# Fitting a nanobody to a stress responsive protein from Bacteroidota

A glutamate sits on a helix of our target, a stress responsive protein from Bacteroidota, with its negative charge close to several hydrophobic side chains. How does a nanobody accommodate both kinds of chemistry? Every structure here is computed, and the effect of each substitution is inferred from a prediction of the interface, with nothing measured.

The target, possibly one domain of the protein: MVKHVVMWRFKDEANGNTKSENIKKTIEILQSLKGKIETLSSLETGENFNPSEAAFDLVLITTHPDKEGLDAYQTHPDHKEAGAFIGSVVSERVVTDFEF

The starting nanobody: QVQLAESGGGLVQAGGSLRLSCAASGRTDNLNPNGWFRQAPGKERDFVAGIVSFVGYTYYADSVKGRFTITRDNYKNTLYLQMDSLKPEDTAVYYCKGVEWNEDSGGSATVWGQGTLVTVSS

A model of the two together, with the target as the first chain:
């Protein structure tokens, strides 16, 4: 099994929307990937509630059968569309991928 | 080998309309056109409109919201931009953007079309 963990910081304003609006839309878009991608075994999102200098705004946690499954998820057309929107509204992205 | 081709640009009077098209060709299973950008002379490329088609979400720069409409024909893998109530400040080269995933390298790359010129006269 492979776990893909992504965290973002969002721009204060992007595409004529507030940070809060863009976080909500990102969660909606990410959750809509459930059941659309065969190699997406699970998907969870979490909005940070505890602000600090080190805090990120949103976490995505996905699981996949193997490294090939993660690649198939990341190359899926719907994921690429989600990624294009997210890239337009975030300022920072960090990732950890690991086997378990 | 994957290409984006814009069409539909031209000269139009202020208040007029144009419809831009962006067709993907080549190995298109790894490329989805999903956004429009524009570049006025001496300026950077600015975002115009984007689409997340599988949830039906469209998003727009403030300067075009309410006047421009992005749509996509998934059958043709073609992206459209309907531009209504055009203003002289909309004059720019319009670019289609997509993201191509390279399966062999595991990386992604931005793909741009060649651009189509839109000129709005006063």
């Amino acid at each position: 099994m492979v776990k893909h963990v992504v965290m973002w910081r969002f721009k204060d304003e992007a595409n004529g929307n507030t940070k809060s609006e863009n976080i909500k839309k990102t969660i909606e878009i990410l959750q809509s990937l459930k059941g659309k991608i065969e190699t997406l075994s699970s998907l969870e999102t979490g909005e940070n509630f505890n602000p600090s200098e080190a805090a990120f705004d949103l976490v995505l946690i996905t699981t996949h059968p193997d490294k090939e499954g993660l690649d198939a998820y990341q190359t899926h057309p719907d994921h690429k569309e989600a990624g294009a929107f997210i890239g337009s509204v975030v300022s920072e992205r960090v990732v950890t991928d690991f086997e378990f | 080998q994957v290409q984006l081709a814009e069409s539909g640009g031209g000269l139009v009077q202020a208040g007029g309309s144009l419809r831009l098209s962006c067709a993907a060709s080549g190995r298109t299973d790894n490329l989805n056109p999903n956004g429009w950008f524009r570049q006025a002379p001496g300026k950077e490329r600015d975002f115009v409109a984007g689409i997340v088609s599988f949830v039906g979400y469209t998003y727009y720069a403030d300067s075009v919201k309410g006047r421009f409409t992005i749509t996509r024909d998934n059958y043709k893998n073609t992206l459209y931009l309907q531009m209504d109530s055009l203003k002289p400040e909309d004059t720019a080269v319009y670019y289609c953007k997509g993201v191509e995933w390279n399966e062999d390298s595991g990386g992604s790359a931005t793909v741009w079309g060649q651009g189509t010129l839109v000129t709005v006269s006063s």

Numbering runs sequentially along each chain, without an antibody numbering scheme. The glutamate is the target's Glu81. At the start, it forms hydrogen bonds with the binder's Ser53 and a salt bridge with framework Arg72. Alongside Ser53 in the CDR2 loop, Val52, Phe54, Tyr57 and Tyr59 rest against the target.

All substitutions are in the binder. Each design is built from the best one so far, called the reference, and compared with it.

## F54M and Y57F

Is the binder improved by F54M and Y57F together? It appears not; predicted binding is far worse. In the reference, Phe54 lies against the target's Ile29, Ser32, Leu33, Lys36 and Asp78, while Tyr57 meets its Lys25 and Phe85. With one ring exchanged for a flexible chain and the other missing its hydroxyl, the binder has no reliable modelled position. We cannot divide the blame between the substitutions.

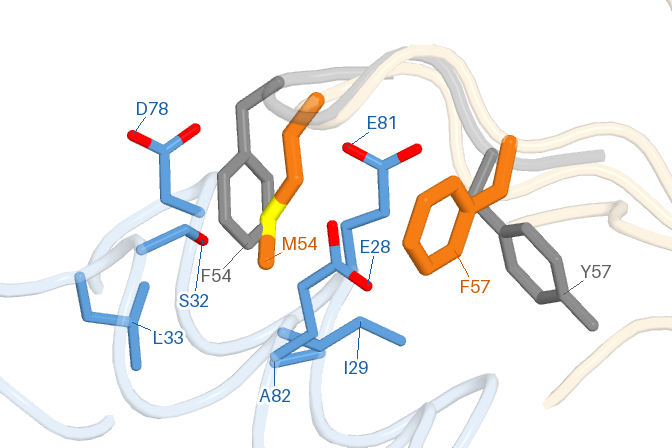
F54M and Y57F, with old side chains in gray, new ones in orange and target residues, including Ile29, Leu33 and Glu81, in blue. Each close-up shows one of several predicted models, with close polar atoms joined by dashes; the text goes by what most predictions agree on, which may be fewer bonds.

## Y57D

Is Y57D harmful or helpful? Very harmful, according to the prediction. Aspartate might seem a natural partner for the target's Lys25, but it is short and offers no ring to Phe85. Again no trustworthy arrangement emerges, so lost aromatic packing is only a possible explanation.

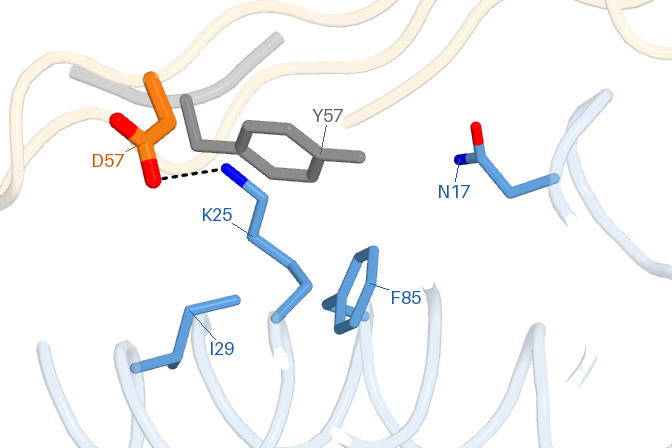
Y57D near target Asn17, Lys25, Ile29 and Phe85.

## E100R

Should E100R, in CDR3, make binding worse? No, it should be about the same. Neither glutamate nor arginine keeps a lasting contact with the target, which may be why reversing the charge matters so little. We keep the starting design.

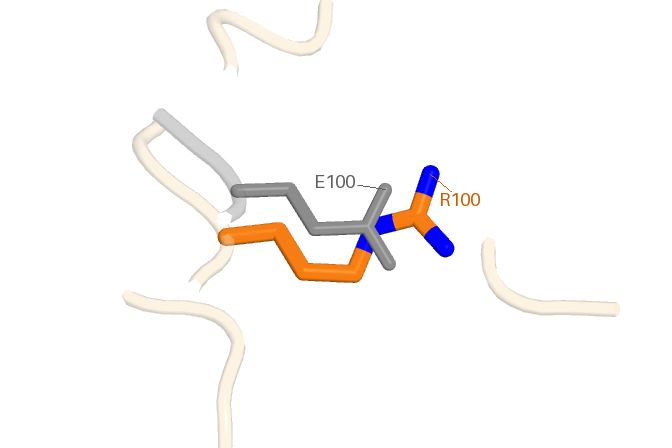
E100R, with the old binder laid onto the new pose and no target residue close enough to draw.

## V99A

How does V99A compare with the reference? It probably outperforms it. Val99, in CDR3, only grazes the target's Lys80, whereas Ala99 settles against its Ala84 as the whole binder shifts. The binder's Asp29 backbone and Asn30 gain hydrogen bonds to Lys80, and the Phe54 backbone gains one to Glu81, although Phe54 leaves Ser32 and Lys36. A smaller side chain may let the nanobody sit more snugly against this helix. V99A enters the reference.

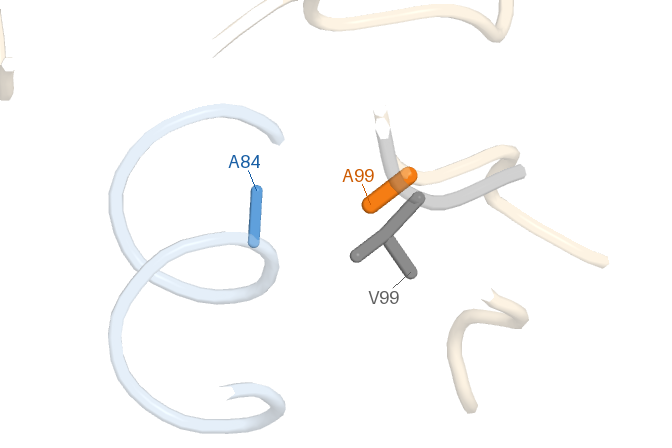
V99A beside target Ala84, with the old binder laid onto the new pose.

## Y57N

Does Y57N improve this binder? It appears not; predicted binding falls sharply. Tyr57 still leans on the target's Lys25 and Phe85 in the reference, but with asparagine the binder cannot be placed with confidence. Asparagine is neutral, so negative charge alone is unlikely to explain the aspartate result. Both lack tyrosine's ring and reach.

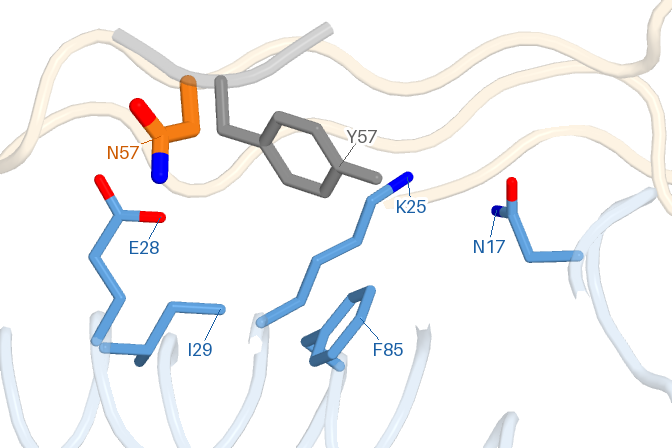
Y57N near target Lys25, Glu28, Ile29 and Phe85.

## I51K

Does I51K hurt or help? It hurts, the prediction suggests. At this CDR2 position, isoleucine and lysine alike only brush the target's Glu81, and the new positive charge makes no salt bridge. The contacts do not explain the loss, though isoleucine may help support the loop from within the nanobody.

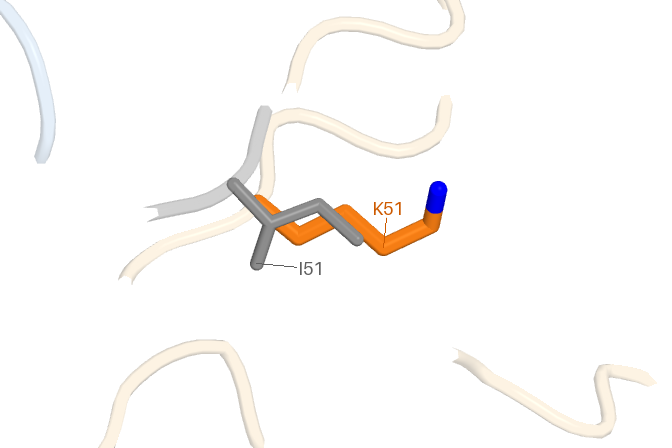
I51K, with no target residue close enough to draw.

## Y57F

Should Y57F on its own bind worse than the reference? Yes, it is predicted to. Phenylalanine preserves the contacts with the target's Lys25 and Phe85 and even adds Ile29, so lost packing is no explanation. The setback is smaller than with aspartate or asparagine, suggesting that the ring supplies part of what is needed and the hydroxyl something more.

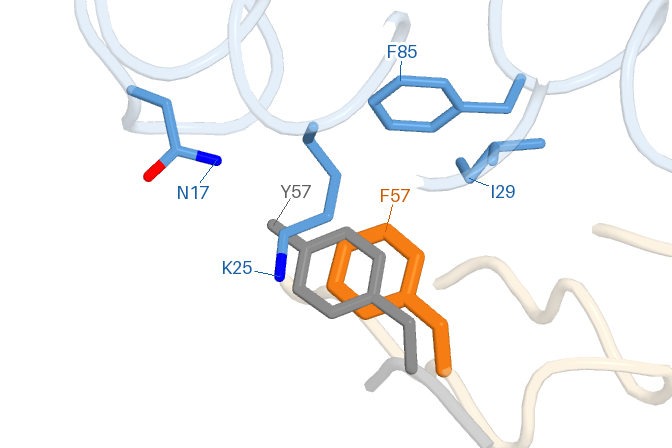
Y57F among target Asn17, Lys25, Ile29 and Phe85.

## G107V

How does G107V fare against the reference? It probably does better. Gly107, in CDR3, has no regular partner, while valine just reaches Arg93 on a strand of the target. So light a touch hardly accounts for the gain; valine may also restrain a loop that glycine leaves flexible. We carry G107V forward.

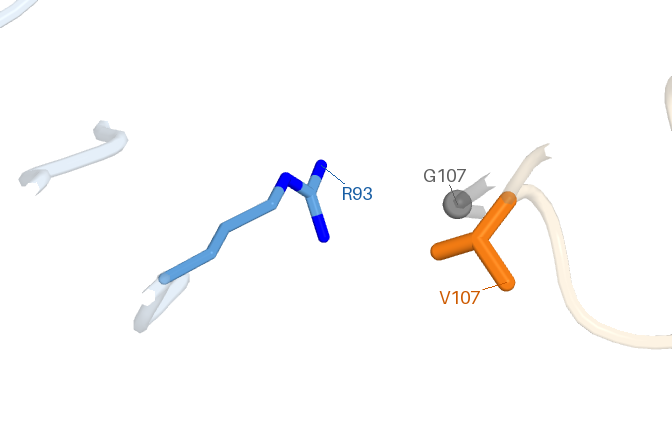
G107V beside target Arg93.

## Y57H and V107E

Is the binder improved by Y57H with V107E? It appears not; modelled binding is much worse. Histidine sits against the target's Glu28, giving up the tyrosine's contacts with Lys25 and Phe85. Glu107, like valine, only skims the target's Arg93, and the opposite charges form no salt bridge. The earlier designs make position 57 a suspect, but either substitution could contribute.

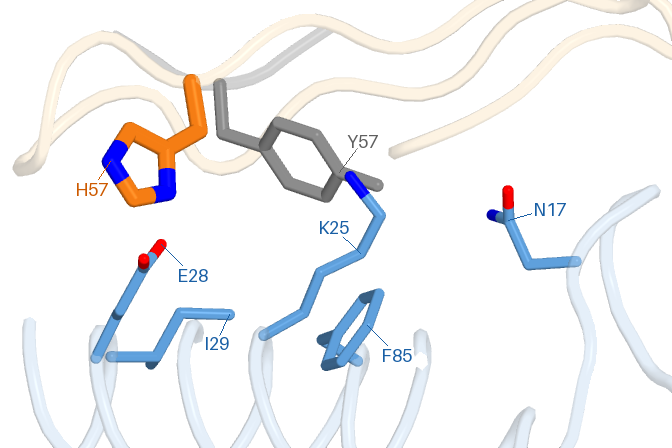
Y57H near target Lys25, Glu28, Ile29 and Phe85.

## S108N and A109D

Is the pairing of S108N and A109D harmful or helpful? Helpful, by the prediction. Neither original CDR3 residue holds on to the target. Asn108 now makes a hydrogen bond to the backbone of the target's Lys80, a job that suits its longer, amide-tipped side chain, while Asp109 finds no stable partner. The bond is a plausible cause, but the pair does not isolate it. Both substitutions join the reference.

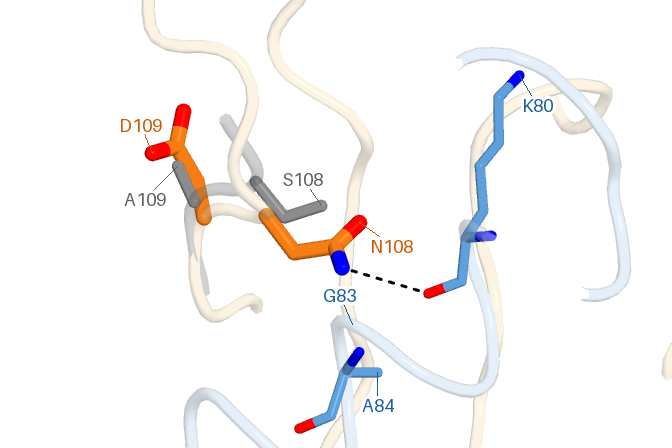
S108N and A109D near target Lys80, Gly83 and Ala84.

## V107G and N108T

Should V107G with N108T weaken binding? Yes, we expect it to be worse than the reference. Val107 by now rests firmly against the target's Arg93, and glycine keeps only a trace of that contact. Thr108 loses the bond to the Lys80 backbone and merely brushes the target's Gly83, Ala84 and Gly87. Either loss could matter.

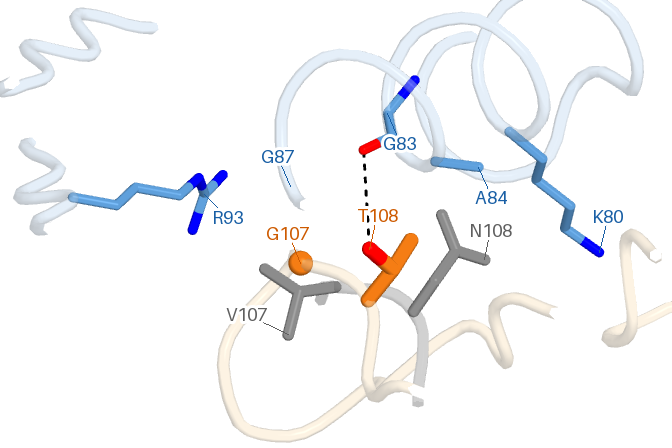
N108T and V107G near target Lys80, Gly83, Ala84, Gly87 and Arg93.

## Y59F

Where does Y59F stand against the reference? It probably matches it. Both rings lie against the target's Asn15 and Phe85, so the hydroxyl seems dispensable here, although the same substitution at position 57 is costly. With no gain, Tyr59 stays.

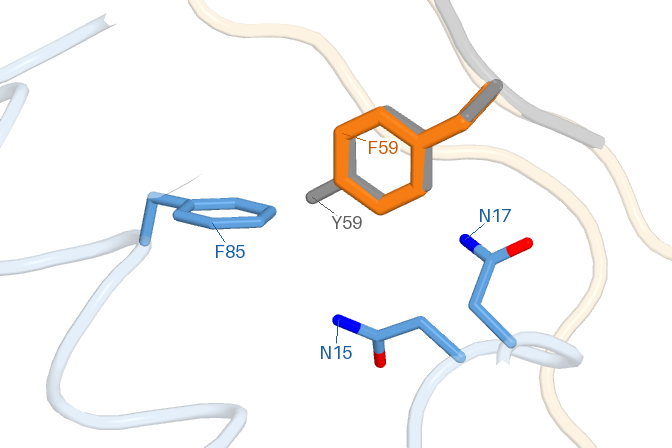
Y59F beside target Asn15, Asn17 and Phe85.

## F54R

Does F54R give us a better binder? It appears not; predicted binding is far worse. Phe54 fits among the target's Ile29, Leu33, Asp78, Glu81 and Ala82. Arginine keeps the backbone bond to Glu81 and forms a salt bridge with Asp78, but abandons Ile29, Leu33 and Ala82.

Elsewhere, the binder's Glu100 pairs with Lys80, and its Trp101 trades Gln74 for Gly83 and Arg93. Asn30 loses its bond to Lys80, and Ala99 leaves Ala84. New charge pairs apparently cannot repay the lost hydrophobic fit and the disturbance around it.

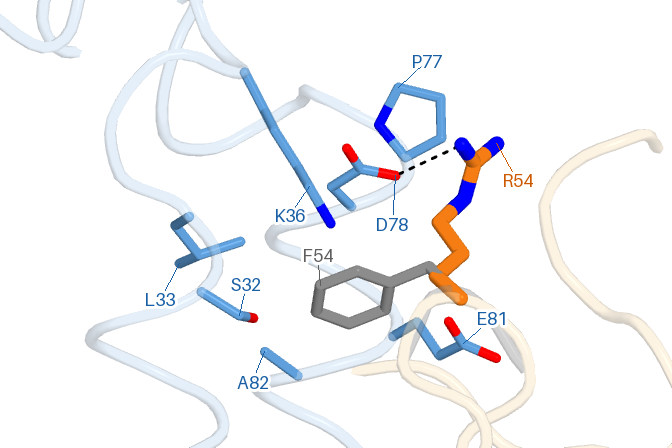
F54R near target Leu33, Asp78, Glu81 and Ala82.

## S53W

Is S53W a help or a hindrance? A hindrance, in the model. Ser53 bonds to the target's Glu81 through both backbone and hydroxyl, and tryptophan retains only the backbone bond. The binder's Arg72 regains a salt bridge to Glu81, but Ala99 comes away from Ala84, and Trp101 moves from Gln74 and His79 to Gly83 and Arg93. A small hydrogen-bond donor seems to suit this spot better than a bulky ring.

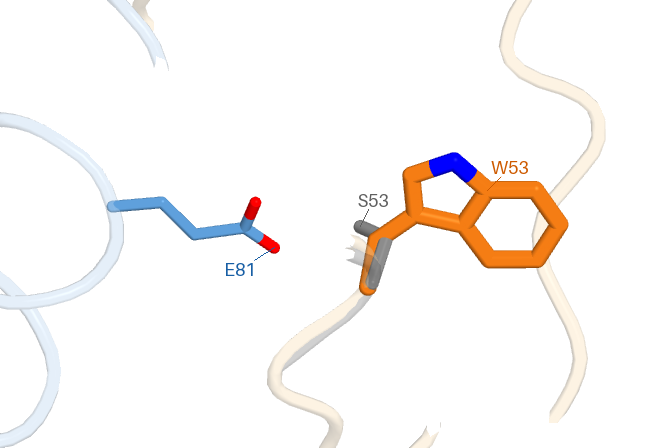
S53W beside target Glu81.

## F54L

Should we expect worse binding from F54L? Yes, worse than the reference. Leucine keeps the contact with the target's Asp78 and the backbone bond to Glu81, but no longer reaches Ile29, Leu33 or Ala82. The binder's Val55 picks up Ile29 and its Tyr57 bonds to Asn17, while Ser53 loses its side-chain bond to Glu81. Leucine does less harm than arginine, suggesting that hydrophobicity helps but the breadth of the ring matters too.

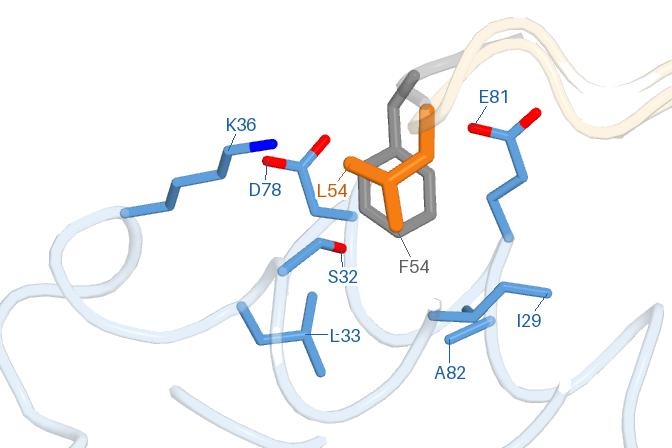
F54L among target Ile29, Leu33, Asp78, Glu81 and Ala82.

## Y57I and N108D

How does Y57I with N108D compare? It probably falls far short of the reference. Tyr57 now only grazes the target's Ile29, and isoleucine presses closer. Asp108 loses the bond to the Lys80 backbone, as we might expect if asparagine donates that bond, since a carboxylate cannot.

The binder's Phe54 also slides from Ile29 toward Ser32 and Lys36 and loses its backbone bond to Glu81, while Asn30 bonds to Lys80 through its backbone in place of its side chain. We cannot assign the damage to one substitution.

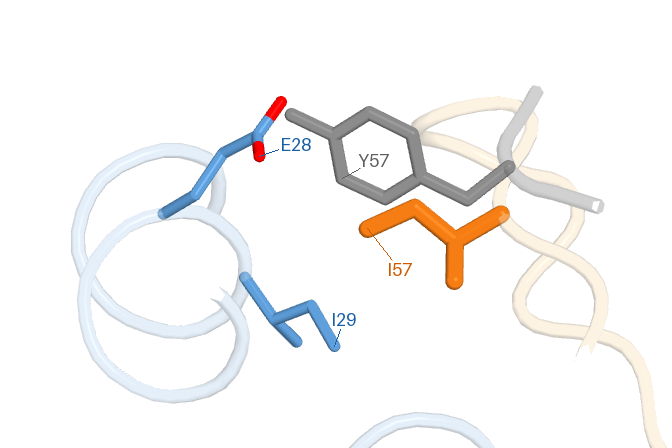
Y57I near target Glu28 and Ile29.

## A99S and D104R

Is the binder improved by A99S and D104R? It appears not; predicted binding hardly changes. Serine sits more loosely than alanine against the target's Ala84, and neither aspartate nor arginine at CDR3 position 104 stays in touch with the target. Perhaps serine is small enough to be tolerated. Neither substitution is kept.

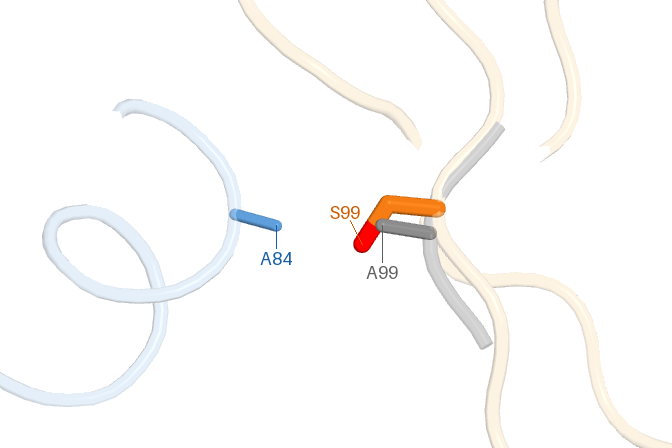
A99S beside target Ala84.

## What this target wants

The best design carries V99A, G107V, S108N and A109D, all in CDR3. It is predicted to bind far better than the starting nanobody, with a confidently modelled interface.

Its sequence: QVQLAESGGGLVQAGGSLRLSCAASGRTDNLNPNGWFRQAPGKERDFVAGIVSFVGYTYYADSVKGRFTITRDNYKNTLYLQMDSLKPEDTAVYYCKGAEWNEDSGVNDTVWGQGTLVTVSS

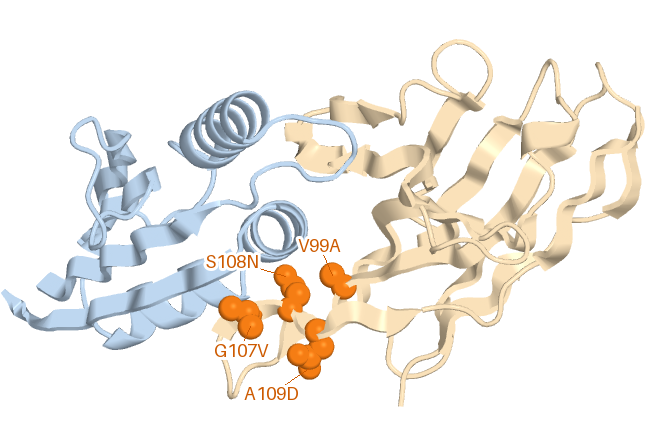
The final complex, with the target in pale blue, the binder in pale orange and side chains that differ from the start as orange spheres.

In the binder's CDR2, the predictions favor a small hydrogen-bonding serine at 53 for the target's Glu81, and a broad hydrophobic ring at 54 to reach Ile29, Leu33 and Ala82. They favor isoleucine over lysine at 51, and tyrosine over every alternative tried at 57, although final contacts explain neither preference. Position 59 accepts tyrosine or phenylalanine against Asn15 and Phe85.

In CDR3, they favor a small residue at 99 facing Ala84, valine at 107 by Arg93, and asparagine at 108 for the Lys80 backbone, the last tested only in paired substitutions. The binder's Asn30, Phe47, Val52 and Trp101 complete the interface, but are never varied.

The predictions argue against bulk at 53, against giving up the ring at 54 or the tyrosine at 57, and against adding a charge simply because its opposite lies nearby. On this surface, close fit and well-placed hydrogen bonds appear to count for more than new salt bridges.